# Mutations in an antibody Fv modelled against tryptophanase

The target was tryptophanase from Mycolicibacterium fortuitum, or possibly one domain of it. The site was a largely helical surface with hydrophobic patches among charged side chains.

Target sequence: MNRSLELSLAWDLVESATRYLSPETRAWLCAHIGAGELDTAIRTVLPRLAAHKAELPEGVVVGLQDWLRGYEGSA

Starting Fv: VH: QVQLQQSAAELARPGASVKMSCKASGYIDTGSDAHWVKQRPGQGLEWIGYILPSINPAEYNQNFKDKTTLTADKSSSTAYMQLNSLTSEDSAVYYCARGLLGNRGEYWGQGTLVTVSA VL: DIVLTQSPASLAVSLGQRATISCRASESVTFVGFKLLNWFQQTPGQPPKLLIYGASKLESGVPARFSGSGSGTDFSLNIHPMEEDDTAMYFCQQGIMPEPTFGGGTKLEIK

Predicted starting complex, target first:
């Protein structure tokens, strides 16, 4: 997944998680995304989405599945 | 190598409170939550809640929300759990762990034994 | 909550034979195509030790005689060949909501 798509995915995931995040956690994620620390941000928000069985838009699901394949398969 | 060092065993009376710690040393992902797990003697494992040590607040199992308070010290990578209004049902080993939700759960502390006796 | 039911509760296996431990989830433990099911070993007086993550992926440093399989709601831990050091409690654990849960455990011992 290229960096532009990964950036977009990170923002989409944080948006999907908003109602499950404290203001402090959301600010932390936004700061990391803004600093280009996309892997850290995605790995932090995913457990919260999973924990709440968050409803994700189809485009976000597809992007996340692509990211996860690259993450696990790239090694 | 990551190590989670938990504080020493606690002996307490009913109605008291105890506060235990879990300090991470070595490299650990700053996005990794610190989880707390209860195990009574000869029993299974119960998840209590988690906190991201870089950030407060915490998330709790509903059954522990009134029993426990999770906090963290960002500068020392230390998570804390306080148990309130102790009863004999709180006598257990309490583990901290990292990597449970969405992570692999590969790092566990040695456990803190809490004994509540009259 | 997702209930994890392990079977059997206790299992005795001869040295060198295969041990199979089952974990059934009350609903799917899959999130966006990933199986959020882990297996832990616990010996008395020790914390749990991760063996298998993602249903089937072997944690670093764990012997290859441990393997995991399954999908949907039905999962298995296999140990082959059984060795003396494998006498322990084994727990499955799921990382889906509203809270992570653990199976009730399986006591595995040498027959």
């Amino acid at each position: 997944m290229n960096r532009s798509l990964e950036l977009s995915l990170a923002w989409d995931l944080v948006e999907s998680a908003t109602r499950y995040l404290s203001p402090e956690t959301r600010a932390w994620l936004c700061a990391h995304i803004g600093a280009g620390e996309l892997d850290t941000a995605i790995r932090t928000v995913l457990p919260r989405l999973a924990a709440h069985k968050a409803e994700l838009p189809e485009g976000v699901v597809v992007g996340l599945q692509d990211w996860l394949r690259g993450y696990e398969g790239s090694a | 190598q990551v190590q989670l060092q938990q504080s020493a065993a606690e002996l307490a009376r009913p109605g008291a409170s105890v506060k235990m710690s879990c300090k991470a040393s070595g490299y650990i992902d700053t996005g990794s939550d610190a989880h707390w797990v209860k195990q009574r003697p000869g029993q299974g494992l119960e998840w209590i809640g988690y906190i991201l040590p870089s950030i407060n607040p915490a998330e709790y199992n509903q059954n522990f929300k009134d029993k426990t308070t999770l906090t963290a010290d960002k500068s020392s990578s230390t998570a804390y759990m306080q148990l309130n209004s102790l009863t004999s049902e709180d006598s257990a080993v309490y583990y901290c762990a990292r990597g449970l939700l969405g992570n692999r759960g590969e790092y566990w502390g040695q456990g803190t034994l809490v004994t509540v006796s009259a | 909550d997702i209930v994890l039911t392990q079977s059997p509760a206790s299992l005795a296996v001869s040295l060198g034979q295969r041990a199979t431990i089952s974990c059934r989830a009350s609903e799917s433990v899959t999130f966006v195509g990933f199986k959020l099911l882990n297996w832990f070993q616990q010996t008395p007086g020790q914390p749990p030790k991760l063996l298998i993550y993602g249903a089937s992926k072997l944690e670093s440093g764990v012997p290859a005689r441990f393997s995991g399989s399954g999908s949907g709601t039905d999962f298995s831990l296999n140990i082959h060949p059984m060795e003396e050091d494998d006498t322990a409690m084994y727990f499955c654990q799921q990382g889906i909501m509203p809270e992570p849960t653990f199976g009730g455990g399986t006591k595995l011992e040498i027959k």

Numbering is sequential along each chain. Binder residues are labelled heavy or light, and all others are the target's. Initially, the heavy chain formed salt bridges with Arg43 and Arg48 and rested against Trp28. The light chain covered hydrophobic residues from Leu49 to Leu68 and paired with the charges of Lys53 and Glu72.

All structures and outcomes here were predicted, not measured. Each trial was compared with the best design so far, called the parent.

Trial 1. Heavy T30F/S54M enlarged a CDR-H1 threonine that grazed Trp28 and Thr40, and a CDR-H2 serine that lay against Trp28. The modelled interaction got weaker, and the parent was kept. The variant could not be placed reliably, so no contacts explained the loss.

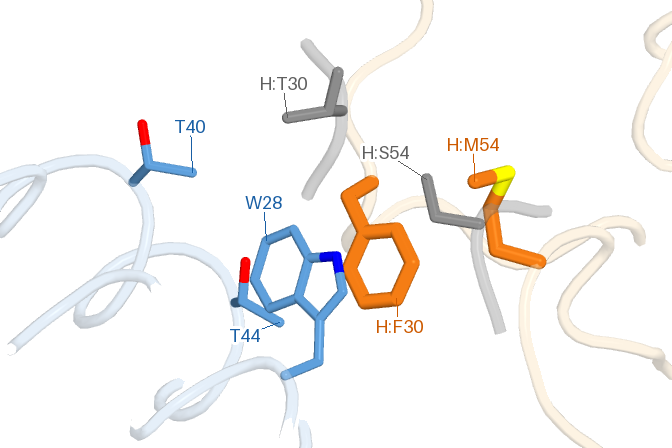
Heavy T30F/S54M, with old side chains in gray, new ones in orange, and target Trp28, Thr40 and Thr44 in blue. These views use one predicted model apiece and draw its polar contacts as dashes; the text counts only contacts that most of the models share.

Trial 2. Heavy D33L/P57T replaced the CDR-H1 aspartate paired with Arg48 and a CDR-H2 proline without stable target contact. The modelled interface deteriorated, and the binding geometry was uncertain. Losing the salt bridge with nothing to compensate may have contributed.

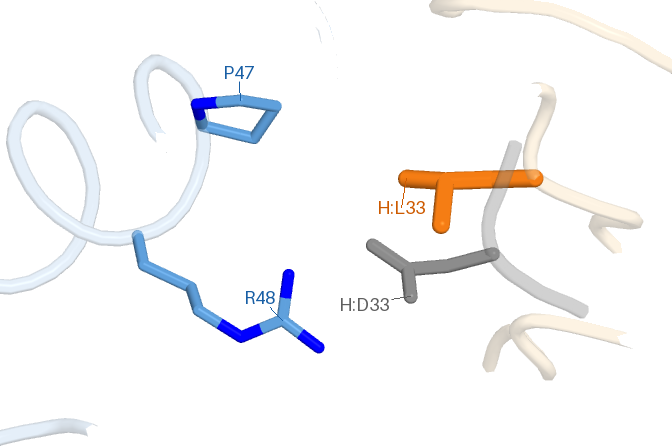
Heavy D33L with target Pro47 and Arg48.

Trial 3. Light G33F added an aromatic ring in CDR-L1, where glycine had only brushed Gln65. The result was a weaker modelled interaction. No dependable pose emerged, perhaps because the loop, as it then sat, could not accommodate the ring.

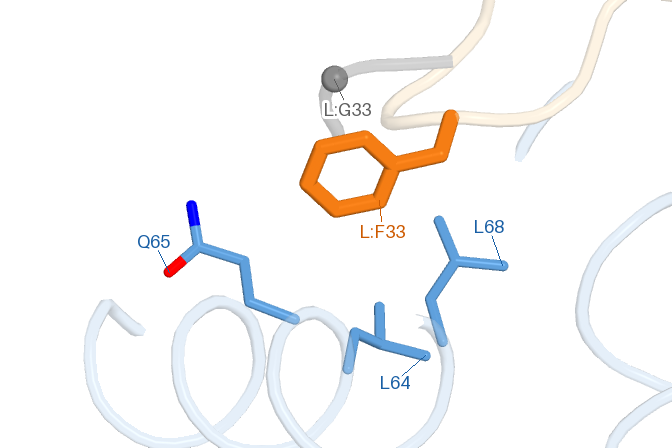
Light G33F with target Leu64, Gln65 and Leu68.

Trial 4. Heavy D33S/I55S/E59L changed the partner of Arg48, a CDR-H2 isoleucine lying against Glu24, Thr25 and Trp28, and a CDR-H2 glutamate without lasting contact. The modelled interface deteriorated. The pose was unresolved, but giving up both a salt bridge and hydrophobic packing was a plausible cause.

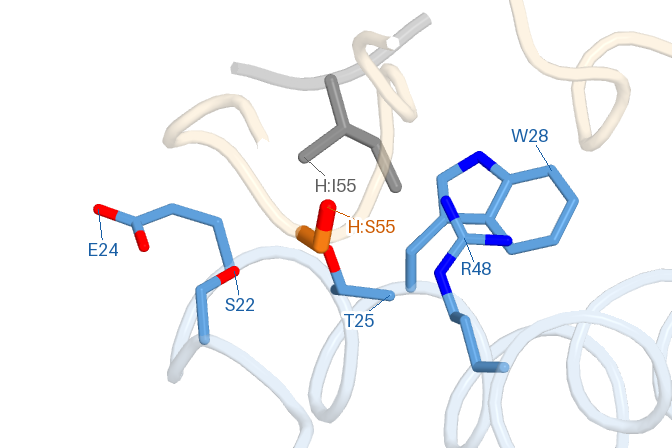
Heavy I55S, laid onto the parent's pose, with target Glu24, Thr25 and Trp28.

Trial 5. Heavy D33S removed the charge facing Arg48, while light V32T put a hydroxyl on a CDR-L1 residue touching Val61 and Leu64. The modelled interaction weakened, leaving no trustworthy pose. Either the lost ion pair or the polar group on a hydrophobic patch could have been responsible.

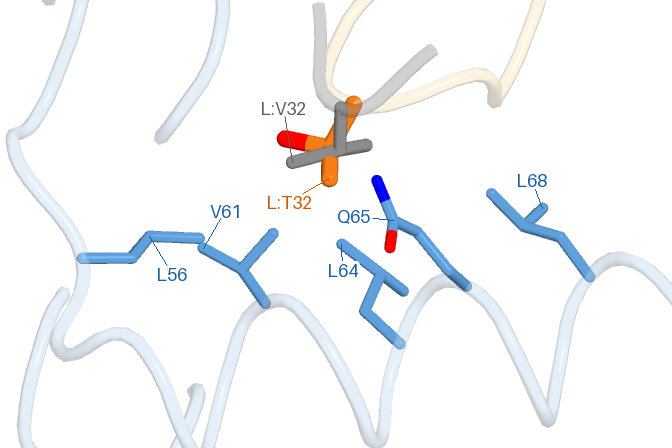
Light V32T with target Leu56, Val61 and Leu64.

Trial 6. Heavy I55T alone altered the isoleucine that met Glu24, Thr25 and Trp28. The modelled interface deteriorated, so the starting design remained the parent. New contacts could not be assigned. Threonine is also branched but smaller and more polar, suggesting that nonpolar bulk mattered here.

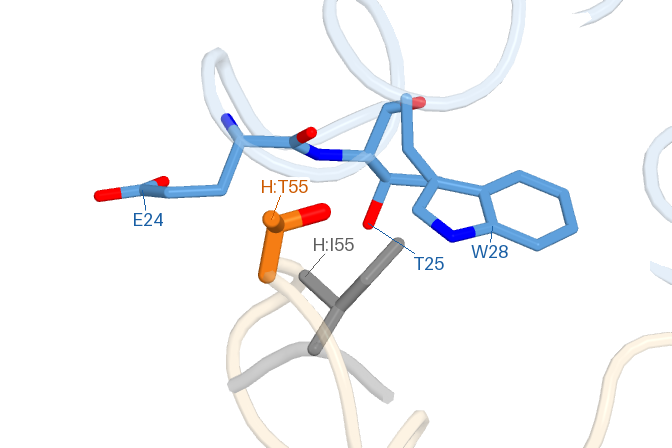
Heavy I55T, laid onto the parent's pose, with target Glu24, Thr25 and Trp28.

Trial 7. Heavy D33F/G102L and light F31W replaced the partner of Arg48, a CDR-H3 glycine grazing Pro47, and a CDR-L1 phenylalanine against Leu49 and Ala50. The modelled interaction got stronger, and the variant became the parent. In a shifted pose, light Trp31 kept the old contacts, added Leu46, Lys53, Leu56 and Leu64, and hydrogen-bonded to the Ala54 backbone. Heavy Leu102 met Leu46 and heavy Leu101 reached Trp67, while heavy Phe33 found no stable partner. Broader hydrophobic packing probably outweighed the lost salt bridge, although no single mutation could be credited.

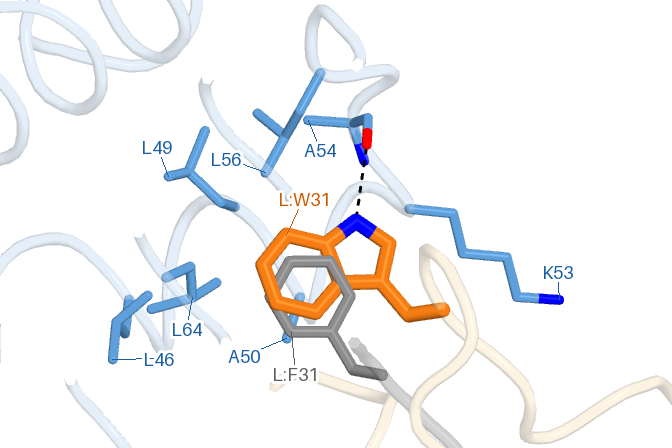
Light F31W with target Leu46, Leu49, Ala50, Lys53, Ala54, Leu56 and Leu64.

Trial 8. Heavy S54R changed a serine now only skimming Trp28, and light G33F a glycine now without steady contact. The modelled interface improved, and both mutations were carried forward. Heavy Arg54 hardly engaged Trp28, whereas light Phe33 spread over Val61, Leu64, Gln65 and Leu68. Light Trp31 gave up Leu64, light Val32 gave up Val61, and heavy Leu102 gained Pro47. The contrast with trial 3 suggested that the shifted pose had made room for the ring, though the arginine may also have contributed.

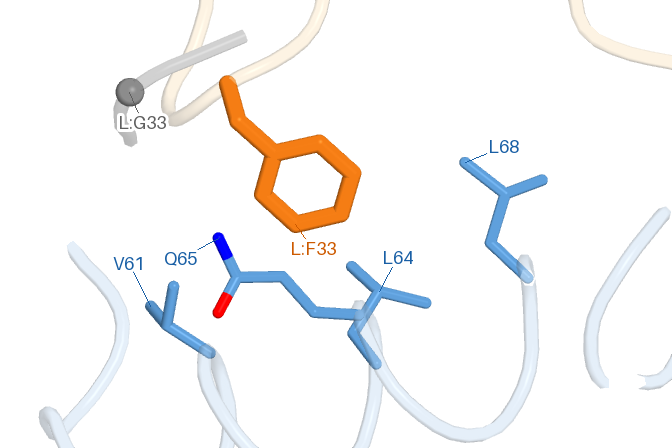
Light G33F with target Val61, Leu64, Gln65 and Leu68.

Trial 9. Light S28F replaced a CDR-L1 serine that made a backbone hydrogen bond to Lys53. The modelled interaction was essentially unchanged, and the parent stayed. The bond persisted, presumably because it did not depend on the serine side chain. Heavy Asp29 gained packing against Arg43, to no evident benefit.

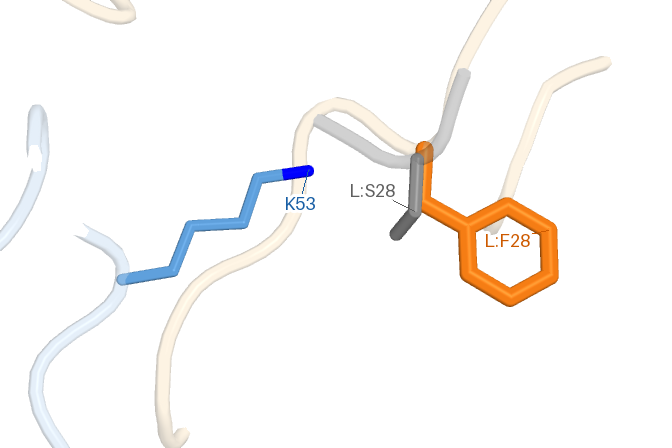
Light S28F with target Lys53.

Trial 10. Heavy D29Q neutralized the CDR-H1 aspartate paired with Arg43. The modelled interface held about level, and the mutation was not adopted. Glutamine hydrogen-bonded to Arg43 and lay against it, apparently making up for the salt bridge.

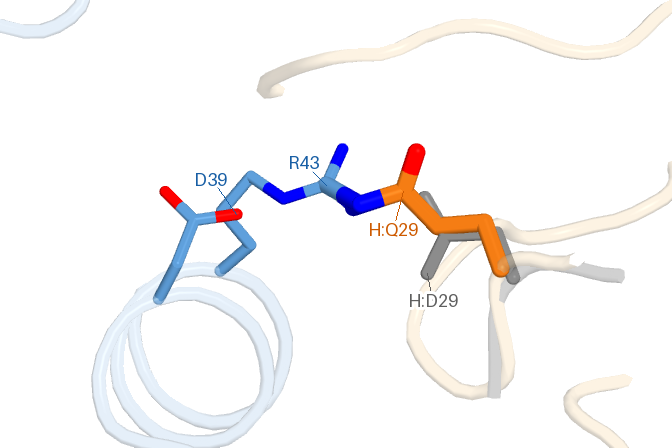
Heavy D29Q with target Asp39 and Arg43.

Trial 11. Heavy L52M/I55A changed a CDR-H2 leucine brushing Thr44 and the isoleucine against Thr25 and Trp28, while light F33Y added a hydroxyl to the ring covering Val61, Leu64, Gln65 and Leu68. The modelled interaction got weaker, and the parent was retained. Heavy Met52 packed against Trp28 and Thr44, heavy Leu101 reached Leu68, and light Val32 regained Val61. However, heavy Ala55 lost Thr25, light Tyr33 lost Leu64 and Leu68, heavy Leu102 lost Pro47, and heavy Asp29 approached the like-charged Asp39. Lost packing and repulsion probably outweighed the gains.

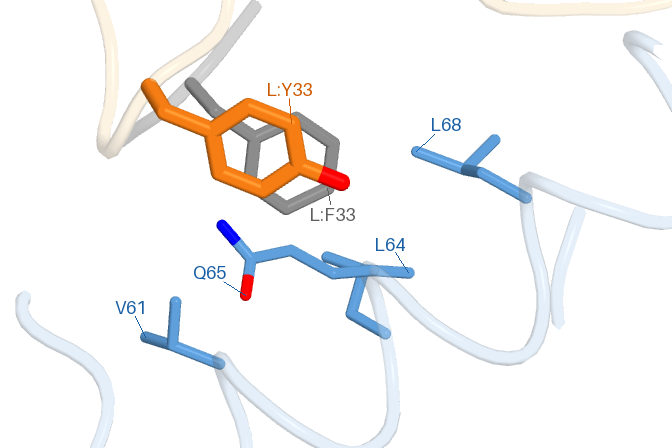
Light F33Y with target Val61, Leu64, Gln65 and Leu68.

Trial 12. Heavy R54Y exchanged the arginine in marginal contact with Trp28. This single mutation strengthened the modelled interaction and was kept. Tyrosine packed against Trp28, probably because a flat ring suited the indole better than a flexible, charged chain did.

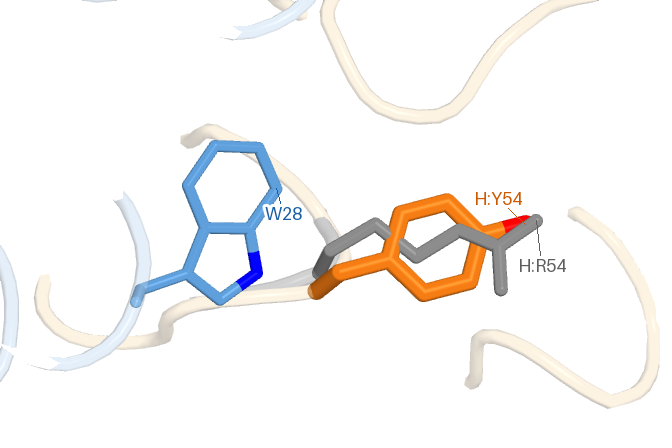
Heavy R54Y with target Trp28.

Trial 13. Heavy S32Q/F33S/L100D/L101V altered two loops. In CDR-H1, the serine grazed Arg43 and the phenylalanine now rested on Pro47. In CDR-H3, the first leucine made a backbone hydrogen bond to Arg43, and the second lay against Trp67 and Tyr71. The modelled interface deteriorated sharply, and the variant was dropped. Neither new CDR-H1 residue held a contact, heavy Asp100 bonded to Tyr71 instead of Arg43, and heavy Val101 touched Arg43 and Tyr71 but not Trp67. Stripping hydrophobic cover from Pro47 and Trp67 was a likely cause, though the four effects could not be separated.

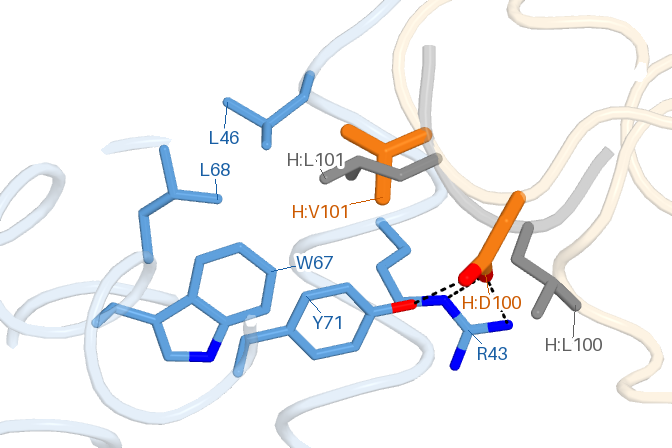
Heavy L100D/L101V with target Arg43, Trp67 and Tyr71.

Trial 14. Heavy G31A/G99A replaced a CDR-H1 glycine skimming Thr40, Arg43 and Thr44 and a CDR-H3 glycine without stable contact. In CDR-L3, light I96L/P98Y replaced an isoleucine brushing Ala50 and Ala51 and a proline brushing Ala51. The modelled interface improved, giving a new parent. Heavy Ala31 packed against Thr40 and Arg43, while heavy Ala99 remained unengaged. Light Leu96 met Ala50 and formed a backbone-to-backbone hydrogen bond with Ala51. Light Tyr98 lay against Arg48, Ala51 and His52 and hydrogen-bonded to Arg48 and His52. Filling several loosely covered spots plausibly produced the gain.

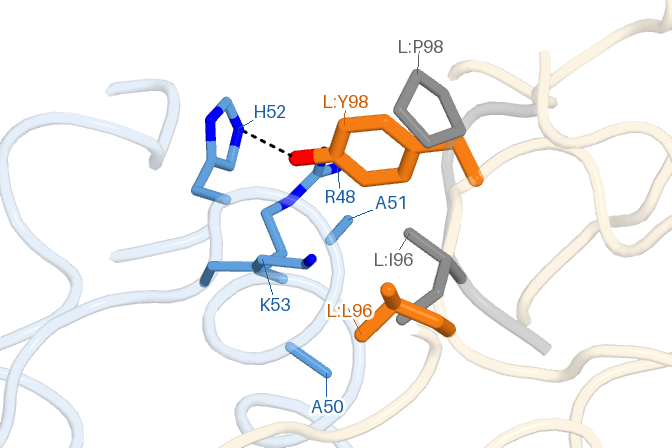
Light I96L/P98Y with target Arg48, Ala50, Ala51 and His52.

Trial 15. Heavy Y54E replaced the tyrosine, which in this parent only grazed Trp28. The modelled interaction stayed about the same, and the parent was kept. Glutamate packed against Trp28 and hydrogen-bonded to it, suggesting that a polar contact could stand in for a loosely engaged ring.

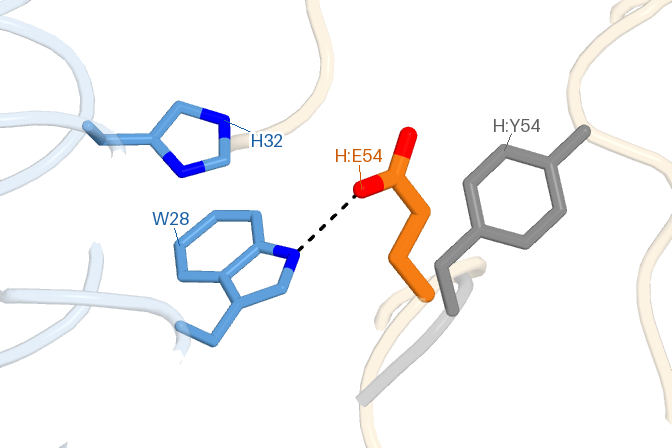
Heavy Y54E with target Trp28 and His32.

The best design came from trial 14, with a confidently predicted interface and a far stronger modelled interaction than the starting Fv. It carried heavy G31A/D33F/S54Y/G99A/G102L and light F31W/G33F/I96L/P98Y.

Final Fv: VH: QVQLQQSAAELARPGASVKMSCKASGYIDTASFAHWVKQRPGQGLEWIGYILPYINPAEYNQNFKDKTTLTADKSSSTAYMQLNSLTSEDSAVYYCARALLLNRGEYWGQGTLVTVSA VL: DIVLTQSPASLAVSLGQRATISCRASESVTWVFFKLLNWFQQTPGQPPKLLIYGASKLESGVPARFSGSGSGTDFSLNIHPMEEDDTAMYFCQQGLMYEPTFGGGTKLEIK

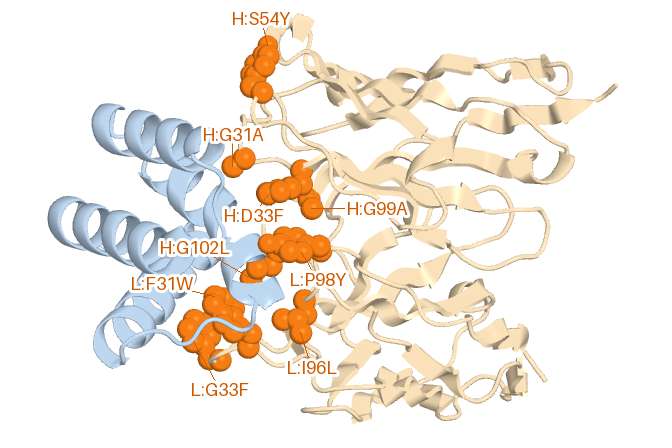
The final complex, with the target in pale blue, the binder in pale orange, and side chains that differ from the start as orange spheres.

Overall, the predictions favored broad hydrophobic coverage of the target's helices. On the light chain, this meant tryptophan at 31 against Leu46, Leu49 and Leu56, phenylalanine at 33 over Val61, Leu64 and Leu68, leucine at 96 on Ala50, and a hydrogen-bonding tyrosine at 98 by Arg48 and His52. On the heavy chain, it meant alanine at 31 by Thr40, phenylalanine at 33 and leucine at 102 around Pro47, isoleucine at 55 on Trp28, and leucine at 101 on Trp67 and Tyr71. Most of these preferences were inferred from combined mutations, and light Phe33 was favored only after the pose had shifted.

Heavy Arg104 and light Lys57 supplied positive charges for Glu72 but were never varied. Heavy 29 accepted aspartate or glutamine opposite Arg43, and heavy 54 favored tyrosine over arginine, with glutamate later doing about as well. The predictions disfavored variants that put smaller or more polar residues at the hydrophobic contacts, or that gave up the Arg48 salt bridge without new packing elsewhere.